Binder design against a PqqD family protein

A phenylalanine stands out from a small sheet in the target, a PqqD family protein from Minwuia, close to an accessible strand edge and a hydrophobic pocket between helices. The binder is a 90-residue miniprotein that spans these features. All structures and binding outcomes described here come from computation, and none has been measured.

Target sequence: MSGLRRAEGVVESEMEGDLFLVRPADGEIYHLDRMAAAVWNLLAEPMSRAEVLAIFREAFPEVGPERIAADLDAALDEMLRDGLLEEA

Starting binder sequence: QRLFRIKRFRAGRLSLELIEKKEEEVLEELEKNGEEEKREEVEKKMERAEEKIKNAKTPLDEGAAKAHLIVLIMKAAGIDDFDVSAFLVQ

Co-folded model of the target and the binder:
Amino acid sequence: MSGLRRAEGVVESEMEGDLFLVRPADGEIYHLDRMAAAVWNLLAEPMSRAEVLAIFREAFPEVGPERIAADLDAALDEMLRDGLLEEA
Amino acid sequence: QRLFRIKRFRAGRLSLELIEKKEEEVLEELEKNGEEEKREEVEKKMERAEEKIKNAKTPLDEGAAKAHLIVLIMKAAGIDDFDVSAFLVQ
């Protein structure tokens, strides 16, 4: 039921294949590596945590599913804490 | 490490002097290790990032370009987990 979405006002800046998210209100700049950027890209539309997890497990079968779950949860929590994502 | 890495930079506190010092150290290490092809590739990317810093029209654009240069430098050094405080103005 609860979904995740991109926070309002976050500006994207892509430079030489690197994704930076900018919060103009406080001047914070966040670099996202390829995996974190993929999370952000998926959330161009709202999506539940379970949906995001399922996509990553399917896309990266060479990575252990428990590791994906733990690291993704930590990343989503961090992005929520930093104001990059919001819960619906 | 972590599969999903996110690193925070404060746009107005990044020191170009500290960044350029690290850039020189990393380029010298690549040369010392005989990684000339990698050195040339990285140097071109760093030059483009430096041009963006020089041509930035706002402090936020300047900060983002500086953050990009740091990421390029640290990737070239093989360092994925670093403390941004090493690049902050005191």
């Amino acid at each position: 039921m609860s979904g995740l979405r991109r926070a309002e006002g976050v500006v994207e800046s892509e430079m030489e294949g690197d994704l930076f998210l900018v919060r103009p209100a406080d001047g914070e700049i966040y670099h996202l590596d390829r995996m974190a950027a993929a999370v952000w890209n998926l959330l161009a539309e709202p999506m539940s945590r379970a949906e995001v997890l399922a996509i990553f497990r399917e896309a990266f079968p060479e990575v252990g599913p428990e590791r994906i779950a733990a690291d993704l949860d930590a990343a989503l929590d961090e992005m929520l804490r930093d104001g990059l994502l919001e819960e619906a | 490490q972590r599969l999903f890495r996110i690193k925070r930079f404060r746009a107005g506190r990044l020191s170009l002097e500290l960044i350029e010092k690290k850039e020189e150290e990393v380029l010298e290490e690549l040369e010392k290790n005989g990684e000339e092809e990698k050195r040339e590739e990285v140097e071109k990317k760093m030059e483009r990032a430096e041009e963006k810093i020089k041509n930035a029209k706002t402090p936020l654009d300047e900060g983002a370009a500086k953050a990009h240069l740091i990421v390029l430098i640290m990737k070239a050094a093989g360092i994925d987990d670093f403390d941004v405080s090493a690049f902050l103005v005191q």

In the starting model, the binder's Phe4 occupies the helical pocket, while its first strand pairs with the target's edge strand around Ile29 and His31. The binder's third helix covers the exposed phenylalanine, the target's Phe20. Each round makes replacements in the binder and is compared with the running best, initially this design.

The first round puts tyrosine in place of Phe4 and glutamate in place of Lys7, and predicted affinity falls sharply. Tyr4 touches the same pocket residues, including the target's Met35, Val39, Phe56 and Leu72, and Glu7 keeps the backbone hydrogen bond to the target's His31. Elsewhere, the binder's Arg2 loses its salt bridge and Ala11 its backbone bond. Burying a hydroxyl could be costly, as could reversing a charge beside an acidic target, but the two effects cannot be separated.

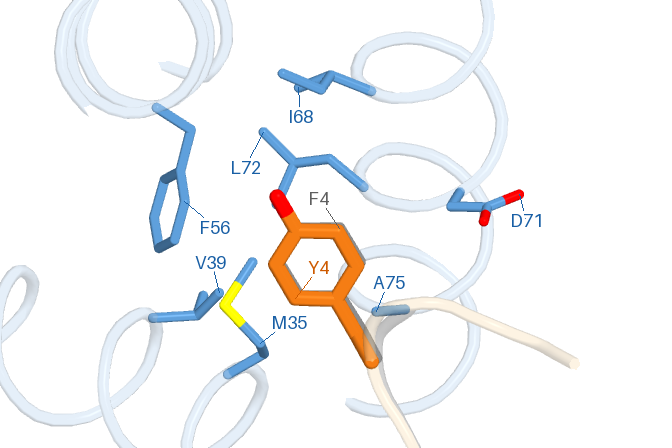
Tyrosine in place of Phe4 near the target's Met35, Val39, Phe56 and Leu72, with the old side chain gray, the new one orange and target residues blue. These views use one predicted model apiece and draw its polar contacts as dashes; the description keeps to bonds found in a majority of the models.

With valine in place of Ala67, in the binder's third helix, the design ranks worse. Alanine rests against the target's Phe20, and valine reaches Ile29 as well. However, the binder's Leu60 loses Ile29, His68 loses its hydrogen bond to the backbone of the target's Met15, and Arg48 loses its salt bridge to the target's Glu16. The branched side chain may disturb the seating of the helix.

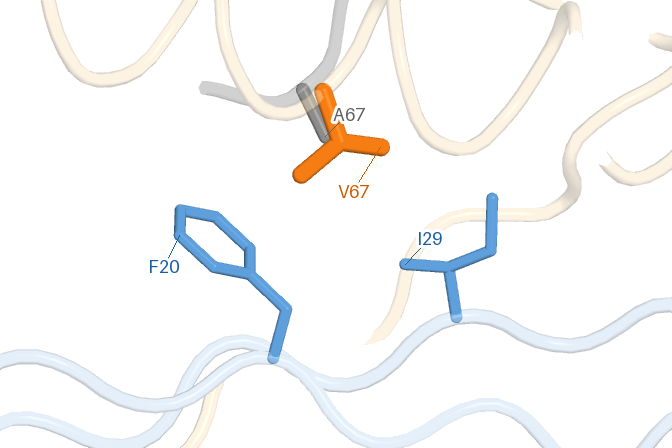
Valine in place of Ala67, with the target's Phe20 and Ile29.

The next round combines tyrosine in place of Phe9, leucine in place of Arg10 and asparagine in place of Ala11, and the modelled interface deteriorates greatly. Tyr9 keeps its backbone pairing and adds packing against the target's Ile29 and His31, while position 10 remains peripheral. Asn11, just past the end of the strand, loses both alanine's backbone bond to the target's Gly27 and its contact with Ile29. Fraying of the paired strand is a plausible cause, though no single replacement can be blamed.

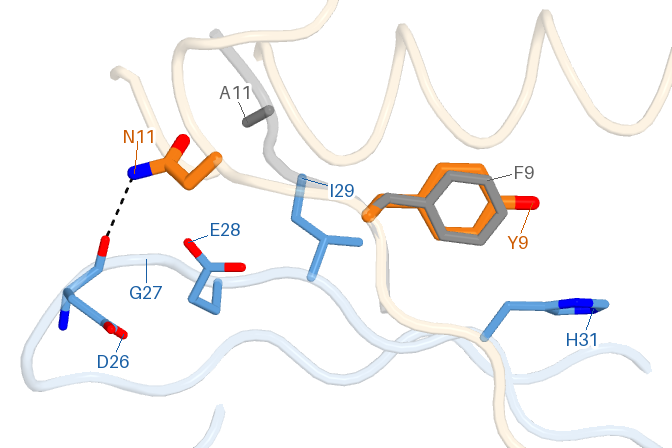
Tyrosine in place of Phe9 and asparagine in place of Ala11, beside the target's Gly27, Ile29 and His31.

Lysine in place of Arg2, in the binder's opening loop, is predicted to be harmless, with no clear gain. Arginine forms a salt bridge with the target's Glu78, whereas lysine only grazes Asp71. That ion pair seems to contribute little, as is common where water competes for the charges. The running best keeps arginine.

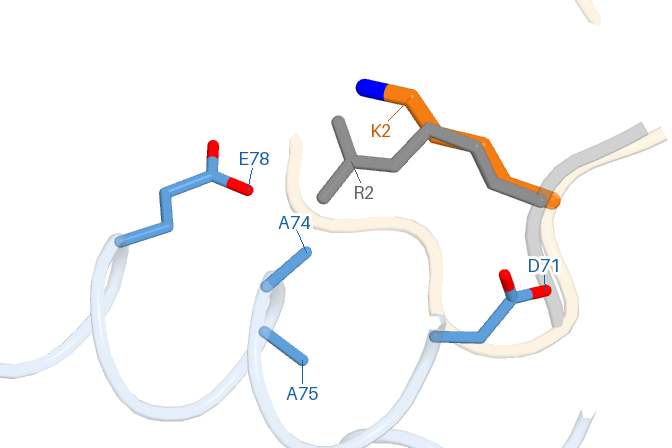
Lysine in place of Arg2, near the target's Asp71 and Glu78.

A design with tyrosine in place of Leu60 is predicted to bind more weakly. From the third helix, leucine covers a nonpolar patch formed by the target's Val22, Pro24, Gly27 and Ile29. Tyrosine retains only Gly27, and the binder's Ala11 loses its backbone bond to that residue. The long, flat ring appears to fit this patch less well than a compact aliphatic group.

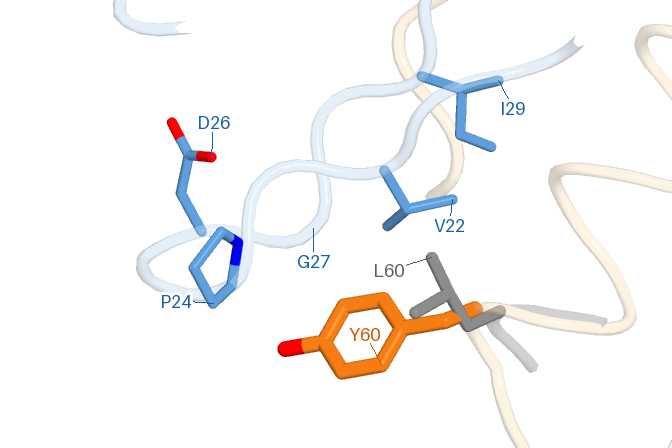
Tyrosine in place of Leu60, with the target's Val22, Pro24, Gly27 and Ile29.

Tyrosine in place of Ala11 lowers predicted affinity. The ring lies against the target's Gly27 and Ile29, but alanine's backbone bond to Gly27 disappears, and the binder's Leu60 loses contact with both residues. Positions 11 and 60 seem to share a limited space, so that enlarging one displaces the other.

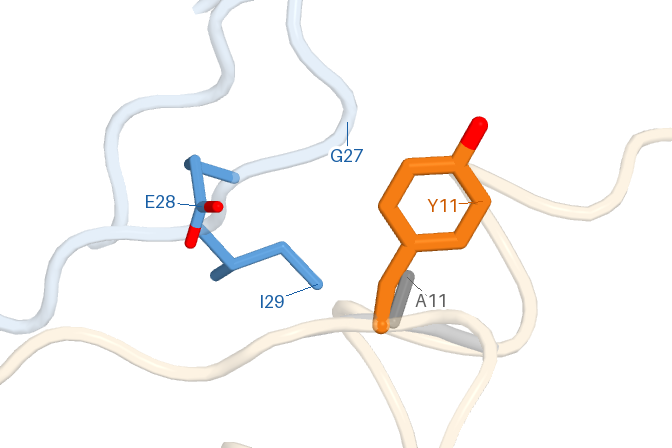
Tyrosine in place of Ala11, beside the target's Gly27, Glu28 and Ile29.

Serine in place of Arg5, tyrosine in place of Arg10 and leucine in place of Ala11 together rank far worse. Ser5 preserves the backbone bonds to the target's Asp33, and Tyr10 is as marginal to the interface as arginine. Leu11 keeps the bond to the target's Gly27 and also packs against it, while the binder's Leu60 loses that contact. Crowding is again possible, but these modest shifts do not explain so large a decline.

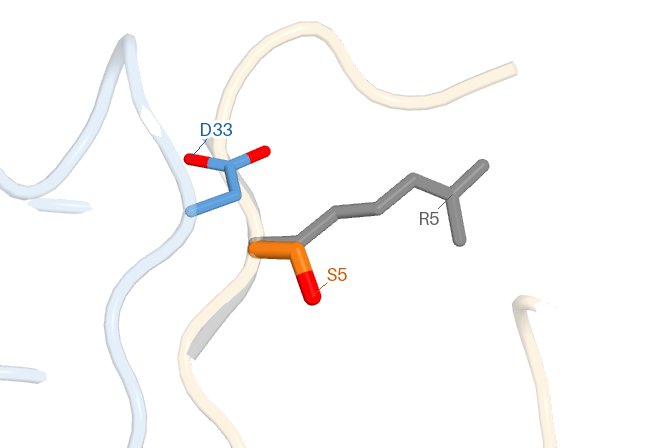
Serine in place of Arg5, next to the target's Asp33.

Another round brings isoleucine in place of Gln1, lysine in place of Arg8 and leucine in place of Ala11, and the modelled interface deteriorates. Position 1 bonds to the target's Arg67 through its backbone with either side chain. Arg8 lies across the target's Tyr30 and forms a salt bridge with Glu28, whereas lysine keeps only Tyr30. With Leu11 present, the binder's Leu60 also loses the target's Gly27 and Ile29. Either loss could contribute.

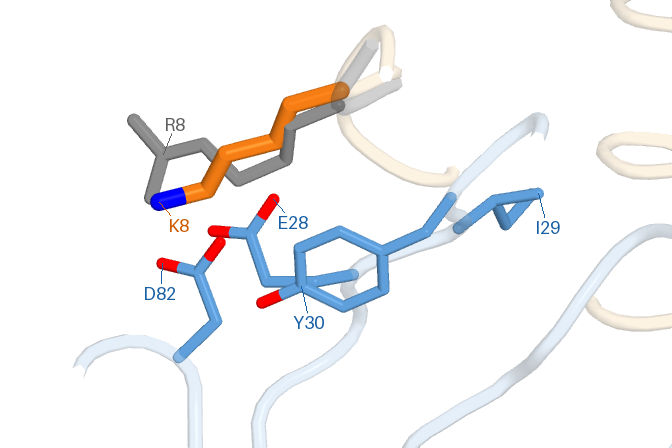
Lysine in place of Arg8, near the target's Glu28 and Tyr30.

With proline in place of Val84, in a loop near the binder's C terminus, predicted affinity rises. Neither residue makes lasting contact with the target, and the binder's Arg2 even loses its salt bridge to the target's Glu78. Proline restricts backbone motion and may steady the loop, although the contacts offer no explanation. This design becomes the running best.

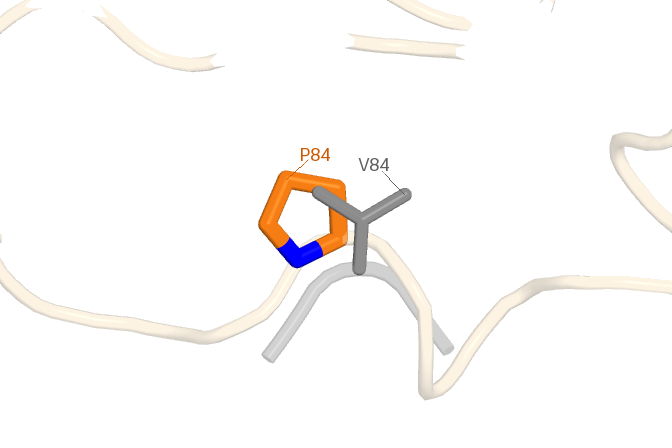
Proline in place of Val84, with no target residue close enough to be drawn.

The pairing of threonine in place of Arg5 with glutamine in place of Arg10 is predicted to be helpful. In the running best, these arginines form salt bridges with the target's Asp33 and Glu28, respectively, and both bridges are given up. Thr5 keeps the backbone bonds to Asp33 and adds a side-chain hydrogen bond, while Gln10 only brushes the target. Threonine's preference for an extended backbone may suit the approach to the strand, but the gain belongs to the pair, and both are carried forward.

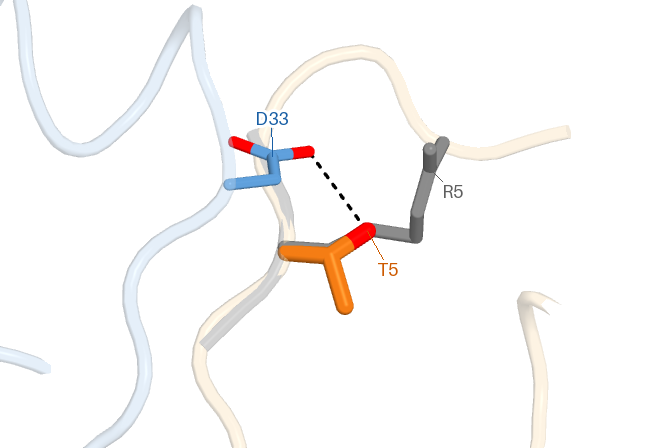
Threonine in place of Arg5, next to the target's Asp33.

Lysine in place of Thr5, leucine in place of Ala11 and tyrosine in place of Val71 give a design predicted to bind much more weakly. Lys5 lacks threonine's side-chain bond to the target's Asp33, and Leu11 is again accompanied by Leu60 losing its contacts with Gly27 and Ile29. On the third helix, valine touches the target's Phe20 and His31, while tyrosine leaves His31 for Met15 and Asp18. The target's Glu16 switches partners from the binder's Arg48 to Lys45. The new contacts may reflect a shifted, poorer fit, with the responsibility unresolved.

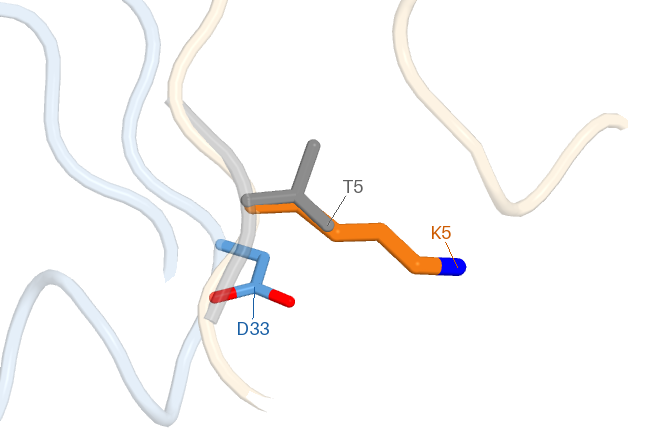
Lysine in place of Thr5, next to the target's Asp33.

When phenylalanine in place of Ala11 is tried alone, predicted affinity drops steeply. The backbone bond to the target's Gly27 survives and the ring packs on Gly27 and Ile29, but the binder's Leu60 loses both. Every larger residue tried at position 11 has cost Leu60 some contact, which suggests that crowding matters even when the strand stays paired.

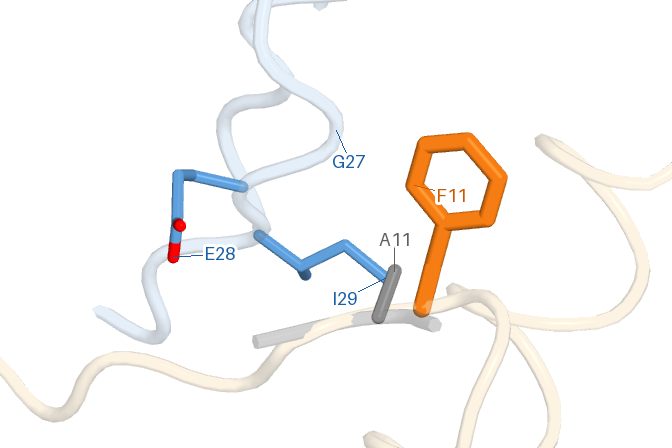
Phenylalanine in place of Ala11, beside the target's Gly27, Glu28 and Ile29.

Leucine in place of Ala64, on the third helix, leaves the ranking essentially unchanged. Alanine scarcely reaches the target, whereas leucine packs against its Ser13, Phe20, Val22 and Ile29. Meanwhile, the binder's Arg48 and His68 lose the target's Glu16, and Val71 loses His31. Gains and losses may cancel, and alanine stays in the running best.

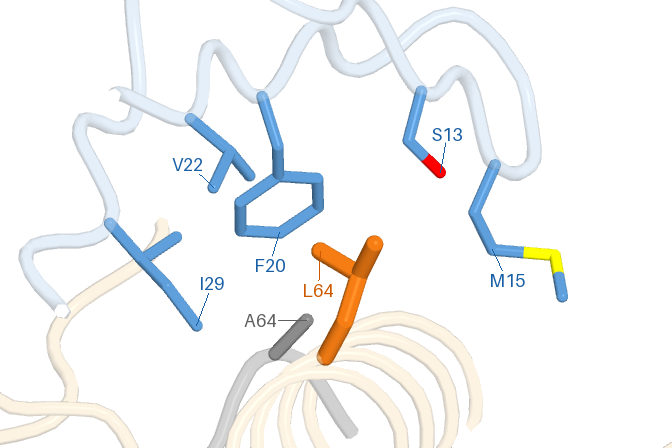
Leucine in place of Ala64, among the target's Ser13, Phe20, Val22 and Ile29.

Alanine in place of Ile73 is predicted to be neutral. This position also belongs to the third helix, but neither side chain has a stable contact with the target, so shortening it removes nothing from the interface. The replacement is not kept.

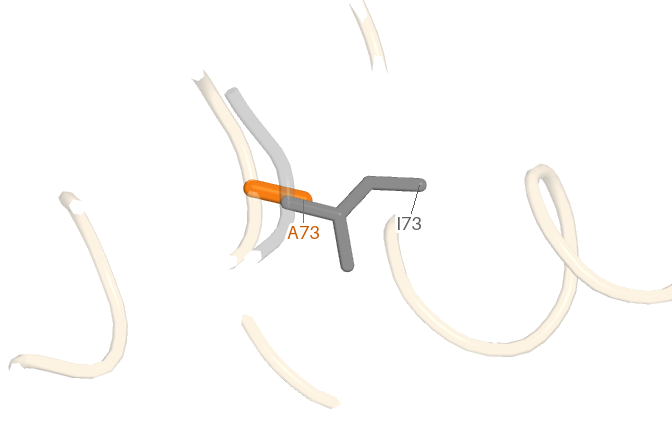
Alanine in place of Ile73, with no target residue close enough to be drawn.

With methionine in place of Gln1, leucine in place of Phe4 and isoleucine in place of Phe9, the design ranks far worse. Met1 and Ile9 preserve their backbone bonds, and Ile9 adds packing on the target's Ile29. Leu4 remains in the pocket and touches the target's Ala36, but no longer reaches Val39. An underfilled pocket is a reasonable inference, although the loss of the ring at position 9 could also matter.

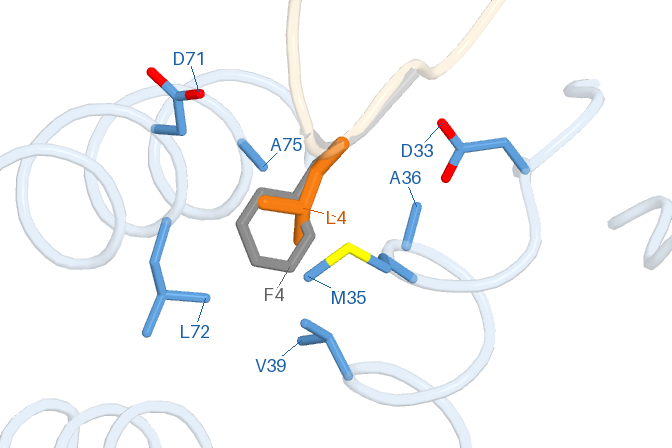
Leucine in place of Phe4, among the target's Met35, Ala36, Val39 and Leu72.

The modelled interface improves with lysine in place of Arg2, aspartate in place of Gly12 and tyrosine in place of Phe82. Position 2 only skims the target before and after, and the binder's loop positions 12 and 82 make no persistent contact with it. Lysine alone was neutral in an earlier background, so an effect on the binder's own loops is conceivable, but the contacts do not account for the gain. All three enter the running best.

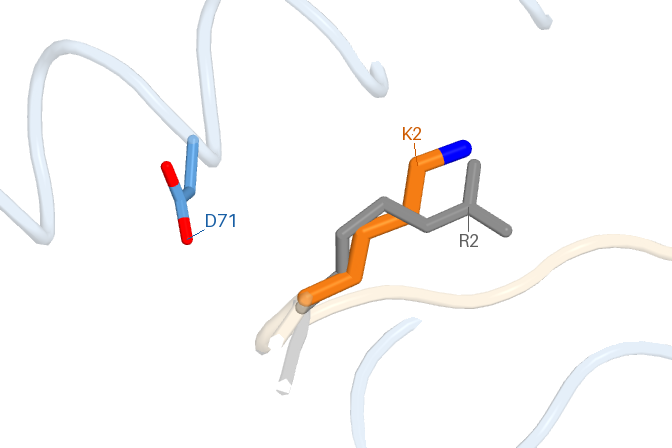
Lysine in place of Arg2, near the target's Asp71.

Leucine in place of Lys7 is predicted to be very harmful. Both residues make the same backbone bond to the target's His31, so the contacts leave the result unexplained. Glutamate here was also part of a much poorer design, and both replacements remove a positive charge. Lysine may complement the acidic target at a distance or support the binder's own fold.

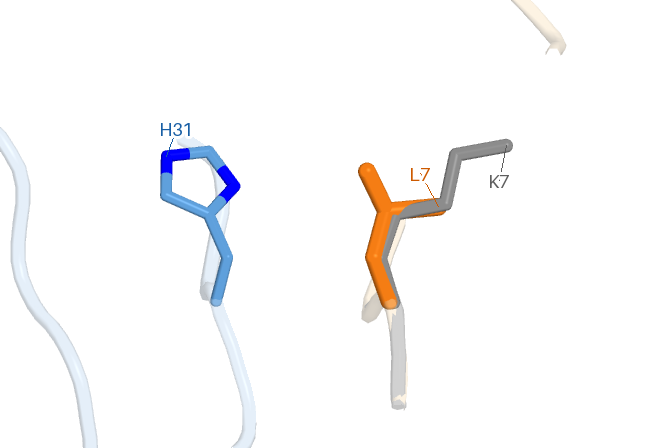
Leucine in place of Lys7, next to the target's His31.

The best design overall carries Lys2, Thr5, Gln10, Asp12, Tyr82 and Pro84. It ranks far better than the starting design, and its interface is predicted with confidence. Its main contacts are largely those of the start, and the side-chain bond from Thr5 to the target's Asp33 is no longer evident.

Final binder sequence: QKLFTIKRFQADRLSLELIEKKEEEVLEELEKNGEEEKREEVEKKMERAEEKIKNAKTPLDEGAAKAHLIVLIMKAAGIDDYDPSAFLVQ

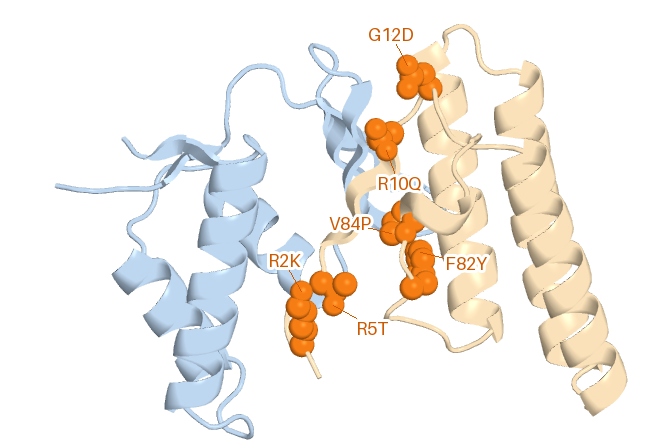
The final complex, with the target pale blue, the binder pale orange and the side chains that differ from the start as orange spheres.

For this target, the predictions favor a binder strand whose backbone pairs with Asp33, His31, Ile29 and Gly27, through binder positions 5, 7, 9 and 11. Along it, the preferred designs have threonine at 5, lysine at 7, and arginine at 8 against the target's Glu28 and Tyr30. Phenylalanine at 4 fills the helical pocket, flanked by Leu3 and Ile6, though its alternatives were tried only in combination and those neighbors were never varied. The third helix offers leucine at 60 to the target's Val22 and Pro24, and a small alanine at 67 to Phe20, alongside His68 and Val71. The predictions argue against bulk at position 11, tyrosine at 60, valine at 67 and removal of the lysine at 7. They give little weight to the salt bridge from position 2 or to extra packing at 64, and they favor proline at 84, away from the interface.